The target was a two-component system response regulator from Bacillaceae, with this sequence: MYTVVLVDDSWFIRQWLKQILEQTDRYQVIAESSNGREALPIYKKHHPDIVIMDLIMDDLDGFQTLSLMKRLFPDAKVIMCSSLAQPHIIQRCLDLGAKDFIEKPYFEDLTRKLDKVLID

The starting binder was a nanobody, numbered here sequentially along its chain: QVQLQESGGGLVQPGGSLRLSCAASGFTDELNFESWVRQAPGEGREWVSRISADMSSTYYADSVKGRFTIARDNVKNTLYLLMDSLKSDDTAVYYCARLNLKRGTYRFGDYWGQGTQVTVSS

Computed backbone of the complex, before any changes:
């Protein structure tokens, strides 16, 4: 059972992702954050196998949060999940250390992308 | 400028029925879905039902399947929740909500109404 942390300021996105993941027998959501600022201590406390992270958040955005998380926890595995899916934005996420990118609301490939990162 | 306004809550006996309404105004952004969410005192939020913007897909929580129906009136721009066979466990504040995923004049994210109280008691 792989462990997942969700970081997204939308309650609906977090519940939607949780429903998809917990219908599998492979993934369990063990914590949620509604903002980037709380994501770092949540990661430290829970040490999840993977983080699914939004780009658009108030205060500390997803680029800033990803950058800080990778600096503090170099082994952290992060998939970005956003409605901003222009190629240059996706490339910036990958350059900052994200493992993959998921475009909201197209979650058909969610579990396949997690499998690719974790099972390889 | 954007507003979601619920109505139709109230006190009802077990086994009774209610229809909740939600009028939406001021939205110009691309809608992803509309929802009903409820919260009982001291409990977390429960996603009761949702309907996609094109009305091609619906979802119901297991706790309400077969008893509740989500519907949209495109002429009135109104979202409904038809609640039948009400139980004491259905007592909660019910919120109309929507998720907008595309940037426009409004932020991406969740929009919520003020809520309407439903109380089921003998």

Every structure and binding change here was computed rather than measured, reflecting how a prediction model scored each variant's interface.

The first mutant carried three substitutions in the binder's CDR3, L99→T, R107→D and D110→Q, and it ranked far worse than its parent, the starting design. L99 had rested against target F12 and I13, and D110 had hydrogen-bonded to target S10 and the backbone of W11, while R107 had no settled partner. The mutant could not be placed reliably on the target, and no single change could be blamed.

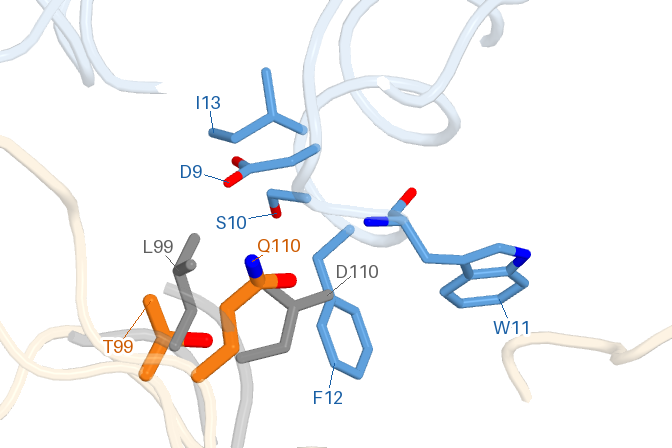
Binder D110→Q and L99→T, overlaid on the parent's pose near target D9, S10, W11, F12 and I13, with old side chains gray, new ones orange and target residues blue. These views use one predicted model apiece and draw its polar contacts as dashes; a bond that most other predictions lack is treated as absent in the text.

Pairing L101→E with D110→Q, both in CDR3, was predicted to weaken binding. In the parent, binder L101 lay against target K104 and P105. A glutamate might seem a natural partner for that lysine, but no dependable pose emerged to support the idea, and the charge at binder position 110 had been removed at the same time.

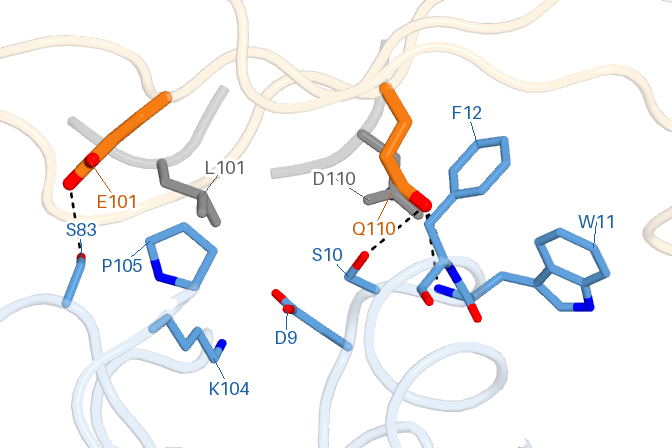
Binder D110→Q and L101→E, with target D9, S10, W11, F12, S83, K104 and P105.

D110→L, on its own, was far inferior by the score. The binder's aspartate had touched target S10 and F12 and made hydrogen bonds where the target's helix begins, at W11. A carboxylate suits the exposed backbone NH groups at such a spot. Leucine cannot accept those bonds, which probably explained the drop, although the mutant's placement was uncertain.

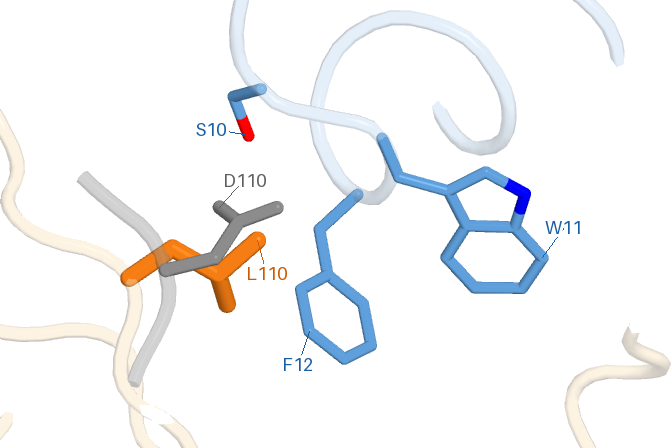
Binder D110→L, overlaid on the parent's pose beside target S10, W11 and F12.

Next came F33→L in CDR1 with L101→H in CDR3, and this mutant ranked far worse. Binder F33 had nestled against target F12 and W16, and leucine may have covered those aromatic rings less well. But the histidine also changed the residue facing target K104 and P105, and there was no trustworthy pose to help separate the effects.

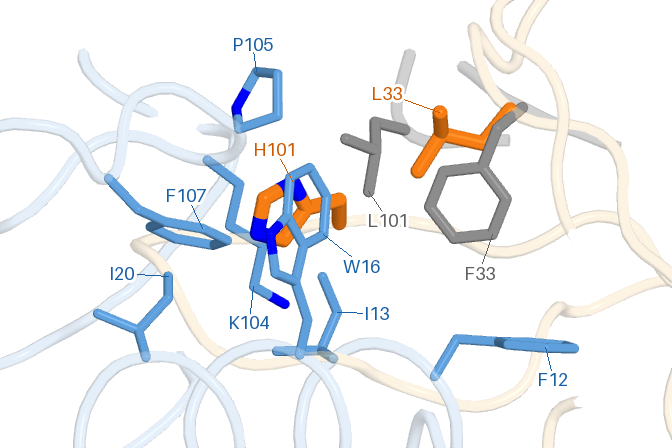
Binder L101→H and F33→L, overlaid on the parent's pose near target F12, I13, W16, I20, K104, P105 and F107.

F33→S together with D110→Y was predicted to weaken binding greatly. Serine removed the binder's ring from beside target F12 and W16, while tyrosine put a bulky, neutral group where aspartate had bonded to target S10 and W11. Either could have been costly, and the new contacts remained unresolved.

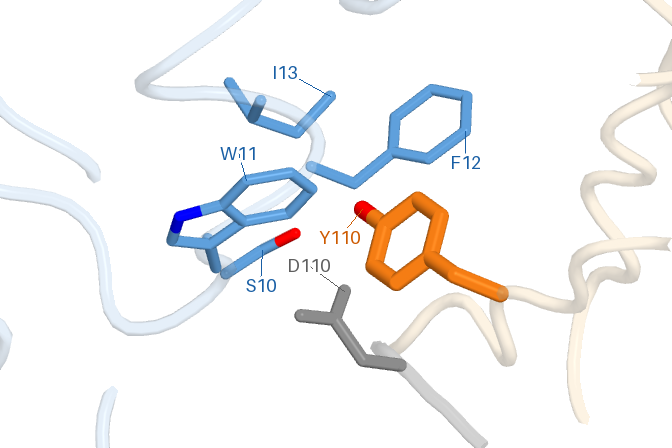
Binder D110→Y, with target S10, W11, F12 and I13.

The single CDR3 substitution L101→S ranked far better. The leucine's contacts with target K104 and P105 disappeared, and serine found no lasting partner. The gains came further along the loop: binder Y106 made a backbone hydrogen bond to target S83 and leaned on L84, while binder F108 reached target I13. Perhaps the smaller residue let this version of the loop settle differently. This mutant became the parent.

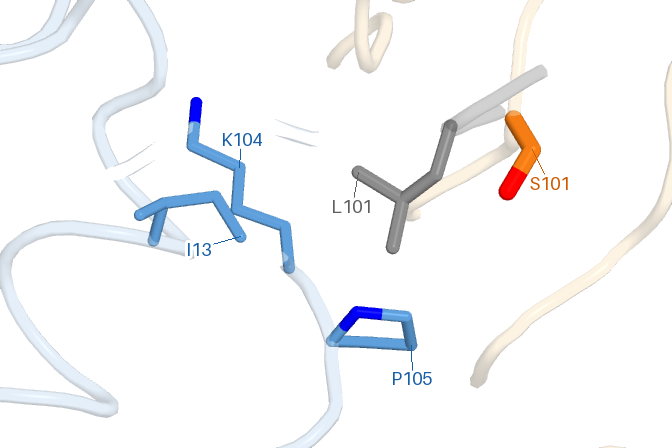
Binder L101→S, with target I13, K104 and P105.

Against that parent, Y106→G in the binder's CDR3 was far inferior by the score. Glycine kept the backbone bond to target S83 but lost the ring's contact with L84. Elsewhere, binder W47 gained contact with target Q19, and binder D110 lost a bond it had made in the parent to the backbone of target F12. The tyrosine's packing may have helped steady the loop in this background.

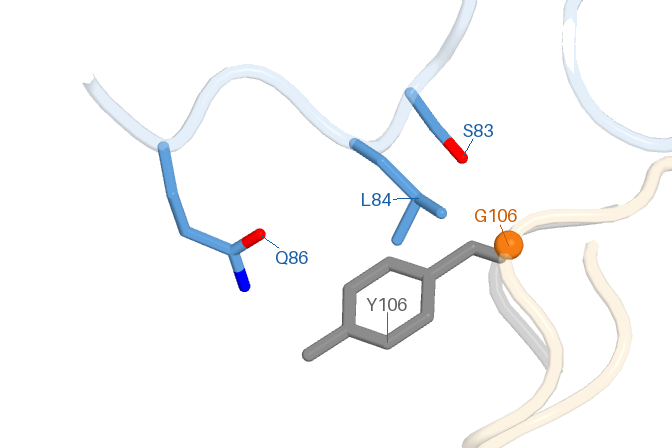
Binder Y106→G, with target S83, L84 and Q86.

Replacing two CDR3 arginines, through R98→F and R107→H, gave a mutant that ranked far worse. Binder position 98 only grazed target F12 with either side chain. Binder R107, however, had formed salt bridges to target D9 and D58 in this parent. Histidine retained its contact with target I56 but offered only a hydrogen bond to D9, plausibly a poorer match for an acidic patch. Target F12 also lost its contact with binder F33 and its backbone bond to binder D110.

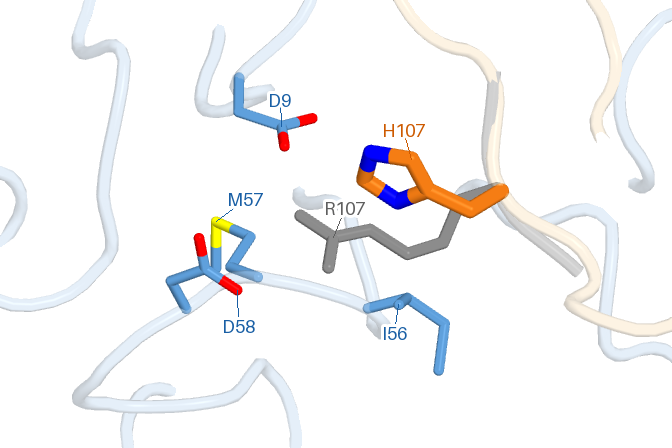
Binder R107→H, with target D9, I56, M57 and D58.

With R98→L and D110→T, predicted binding was much weaker. Binder R98 had hardly met the target, whereas D110 had bonded to target S10 and the backbones of W11 and F12. Threonine can make hydrogen bonds, but it lacks aspartate's charge. That was one possible cause, in a double mutant whose position on the target stayed uncertain.

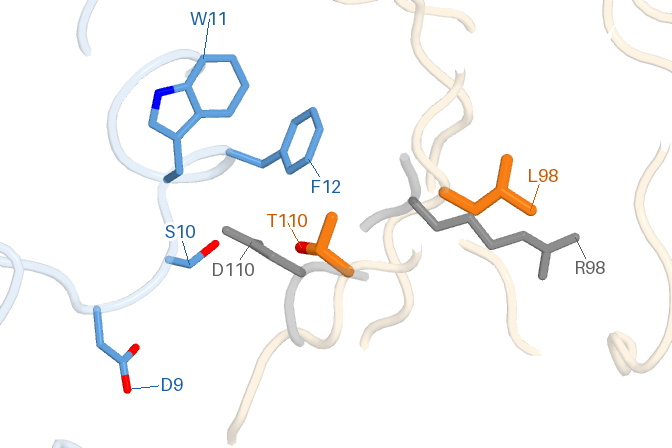
Binder D110→T and R98→L, with target D9, S10, W11 and F12.

The combination of F33→Y, K102→N and Y106→G ranked far worse than the parent. It altered the binder ring facing target F12 and W16, removed the ring lying on target L84, and replaced a CDR3 lysine that had no stable contact. No convincing arrangement of the complex emerged to show which mattered.

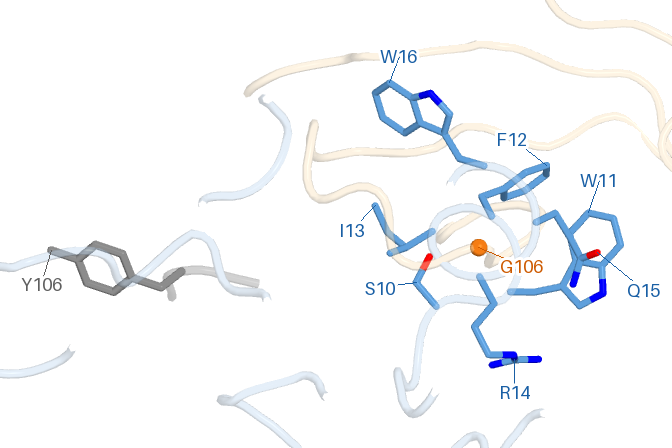
Binder Y106→G, overlaid on the parent's pose, with target S10, W11, F12, I13, R14, Q15 and W16.

Taken alone, F33→Y was far inferior by the score. The binder's new tyrosine still met target W16 but no longer F12, and binder D110 lost its bond to the F12 backbone. The only addition was a hydroxyl, which suggested that this aromatic cluster had little room for a polar tip.

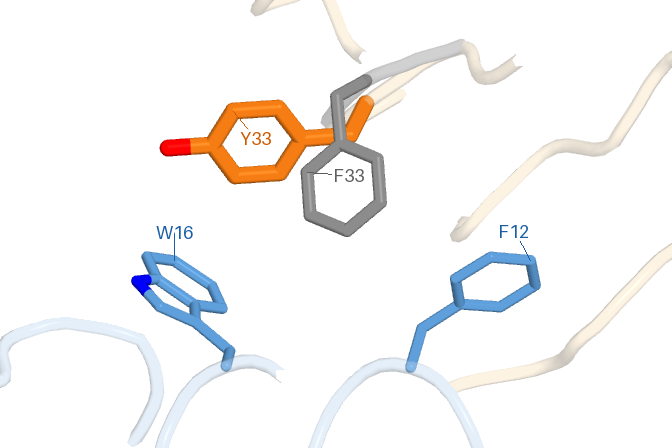
Binder F33→Y, with target F12 and W16.

M55→G in CDR2, combined with Y106→G in CDR3, was predicted to weaken binding sharply. Neither residue at binder position 55 engaged the target consistently. At binder position 106, the backbone bond to target S83 survived and the packing against L84 went, much as with Y106→G alone.

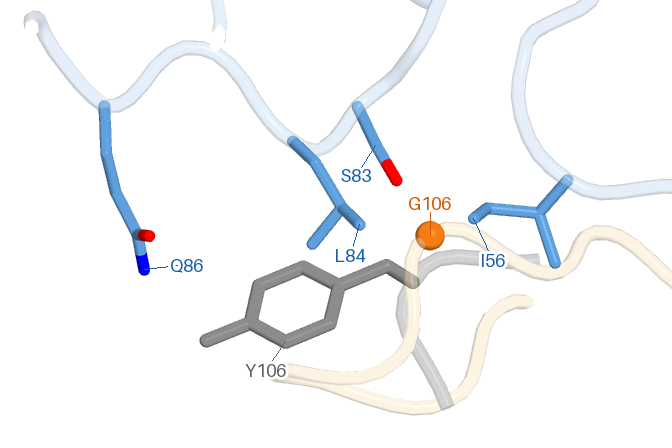
Binder Y106→G, with target I56, S83, L84 and Q86.

A mutant bearing R50→S, Y106→V and R107→K ranked far worse. Binder R50, in CDR2, had hydrogen-bonded to target Q19, a distance serine would struggle to span. Valine shortened the side chain facing target L84, and lysine kept the charge facing target D9 and D58 without arginine's broad bonding group. These remained possible explanations, since the mutant had no reliable pose.

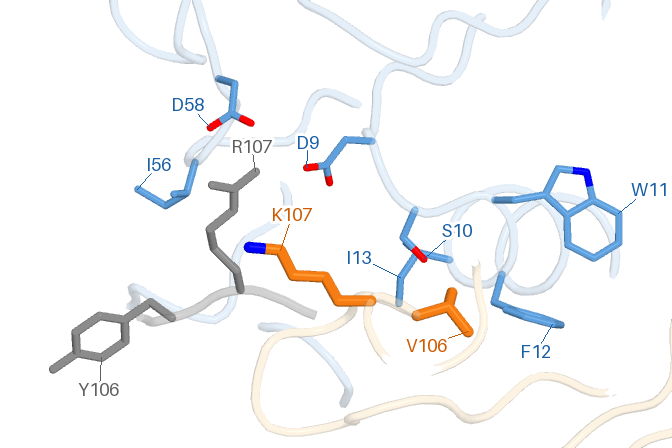
Binder R107→K and Y106→V, overlaid on the parent's pose near target D9, S10, W11, F12, I13, I56 and D58.

R98→V, near the base of CDR3, proved far inferior by the score. The binder's arginine had merely brushed target F12, and valine made no persistent contact, so the contacts did not explain a loss this large. All three mutants that replaced R98 fared badly, hinting that it supported the loop's shape.

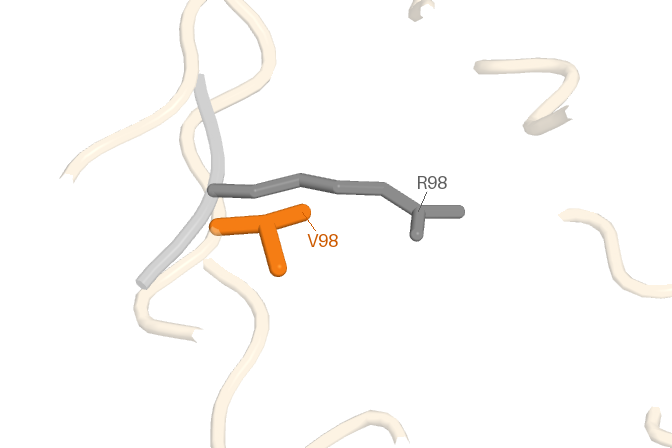
Binder R98→V, with no target residue near enough to be drawn.

Then N32→I in CDR1 was combined with Y106→G and G109→T in CDR3, and the mutant ranked better. Unlike the asparagine, binder I32 lay against target W16, a good chemical match for a nonpolar side chain. Binder G106 only skimmed target I56, S83 and L84, and position 109 had no regular partner before or after. Binder W47 gained target Q19 and binder F108 gained target S83, while binder D110 lost its bond to the target's F12 backbone.

Because Y106→G had hurt on its own, I32, T109 or both presumably compensated, but no mutant separated them. All three substitutions passed into the new parent.

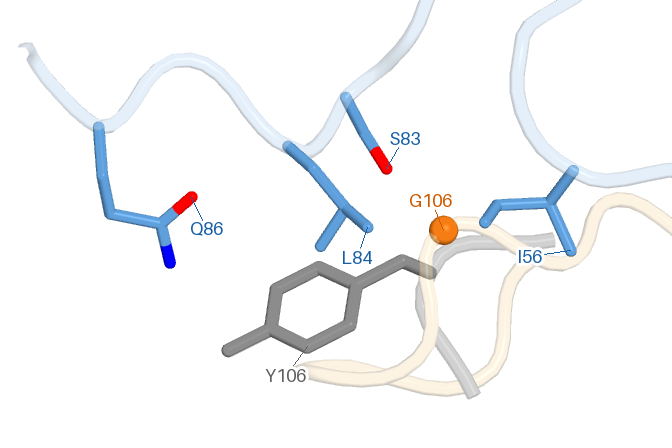
Binder Y106→G in the triple mutant, with target I56, S83, L84 and Q86.

The CDR3 substitutions L99→F, R107→K and D110→M were together predicted to weaken binding greatly. In the parent, binder L99 sat among target F12, I13 and W16, where phenylalanine may have been too large. Lysine altered the partner of target D9 and D58, and methionine was ill suited to replace the bonds to target S10 and W11. The new contacts could not be assigned with confidence.

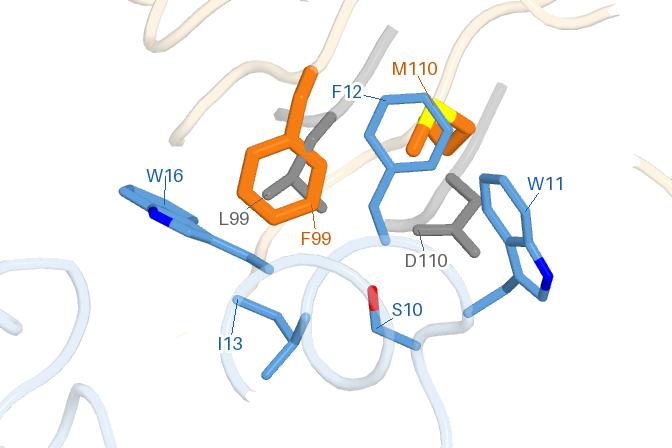
Binder L99→F and D110→M, with target S10, W11, F12, I13 and W16.

S101→L with K102→N, both in CDR3, was superior by the score, and both substitutions were kept. The restored binder leucine lightly touched target S83, instead of lying on K104 and P105 as it originally had. Binder position 102 stayed without a firm contact, while binder G106 gained a backbone hydrogen bond to target S83. Serine had earlier been far better than leucine, so the preference at 101 apparently depended on the surrounding sequence, possibly including N102.

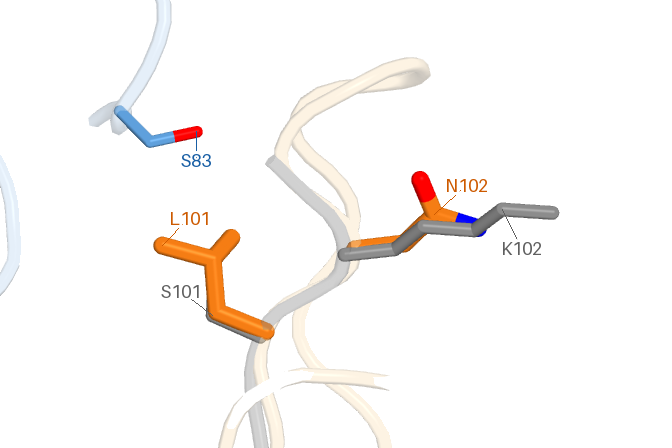
Binder S101→L and K102→N, with target S83.

That mutant was the best of the series and ranked far better than the start. It had a confidently predicted interface and differed from the start by N32→I, K102→N, Y106→G and G109→T.

Its sequence was: QVQLQESGGGLVQPGGSLRLSCAASGFTDELIFESWVRQAPGEGREWVSRISADMSSTYYADSVKGRFTIARDNVKNTLYLLMDSLKSDDTAVYYCARLNLNRGTGRFTDYWGQGTQVTVSS

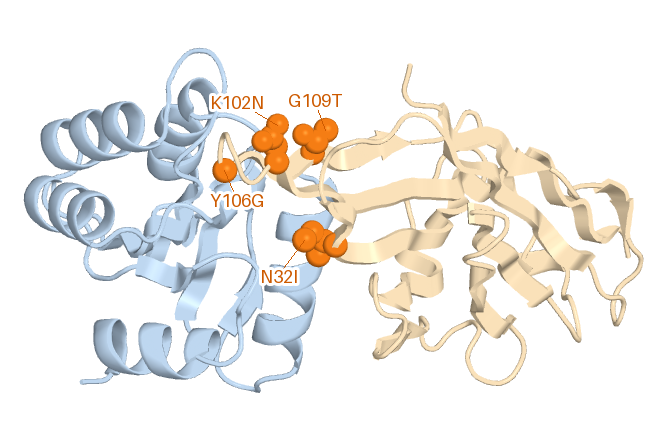
The whole final complex, with the target pale blue, the binder pale orange and the side chains that differ from the start as orange spheres.

So what did this target want from a binder? The predictions favored a largely nonpolar cover over the target's helical W11, F12, I13 and W16. The binder supplied it with I32, F33, A97, L99 and F108 from the loops and V37, W47 and W112 from the framework. Around that cover, they favored specific polar partners: aspartate at binder 110 for target S10 and the W11 backbone, arginine at binder 107 for target D9 and D58, and binder R50 and Y59 for target Q19. Target S83 was met by the backbone at binder 106. Several of these positions were never varied alone, so their support came mainly from the modelled contacts.

The clearest things to avoid, by these predictions, were a hydroxyl on binder F33, the loss of the carboxylate at 110, and the replacement of R98, however little it touched the target. At binder positions 101 and 106, the favored side chain appeared to depend on the rest of the design, so those positions were best judged in combination with the loops around them.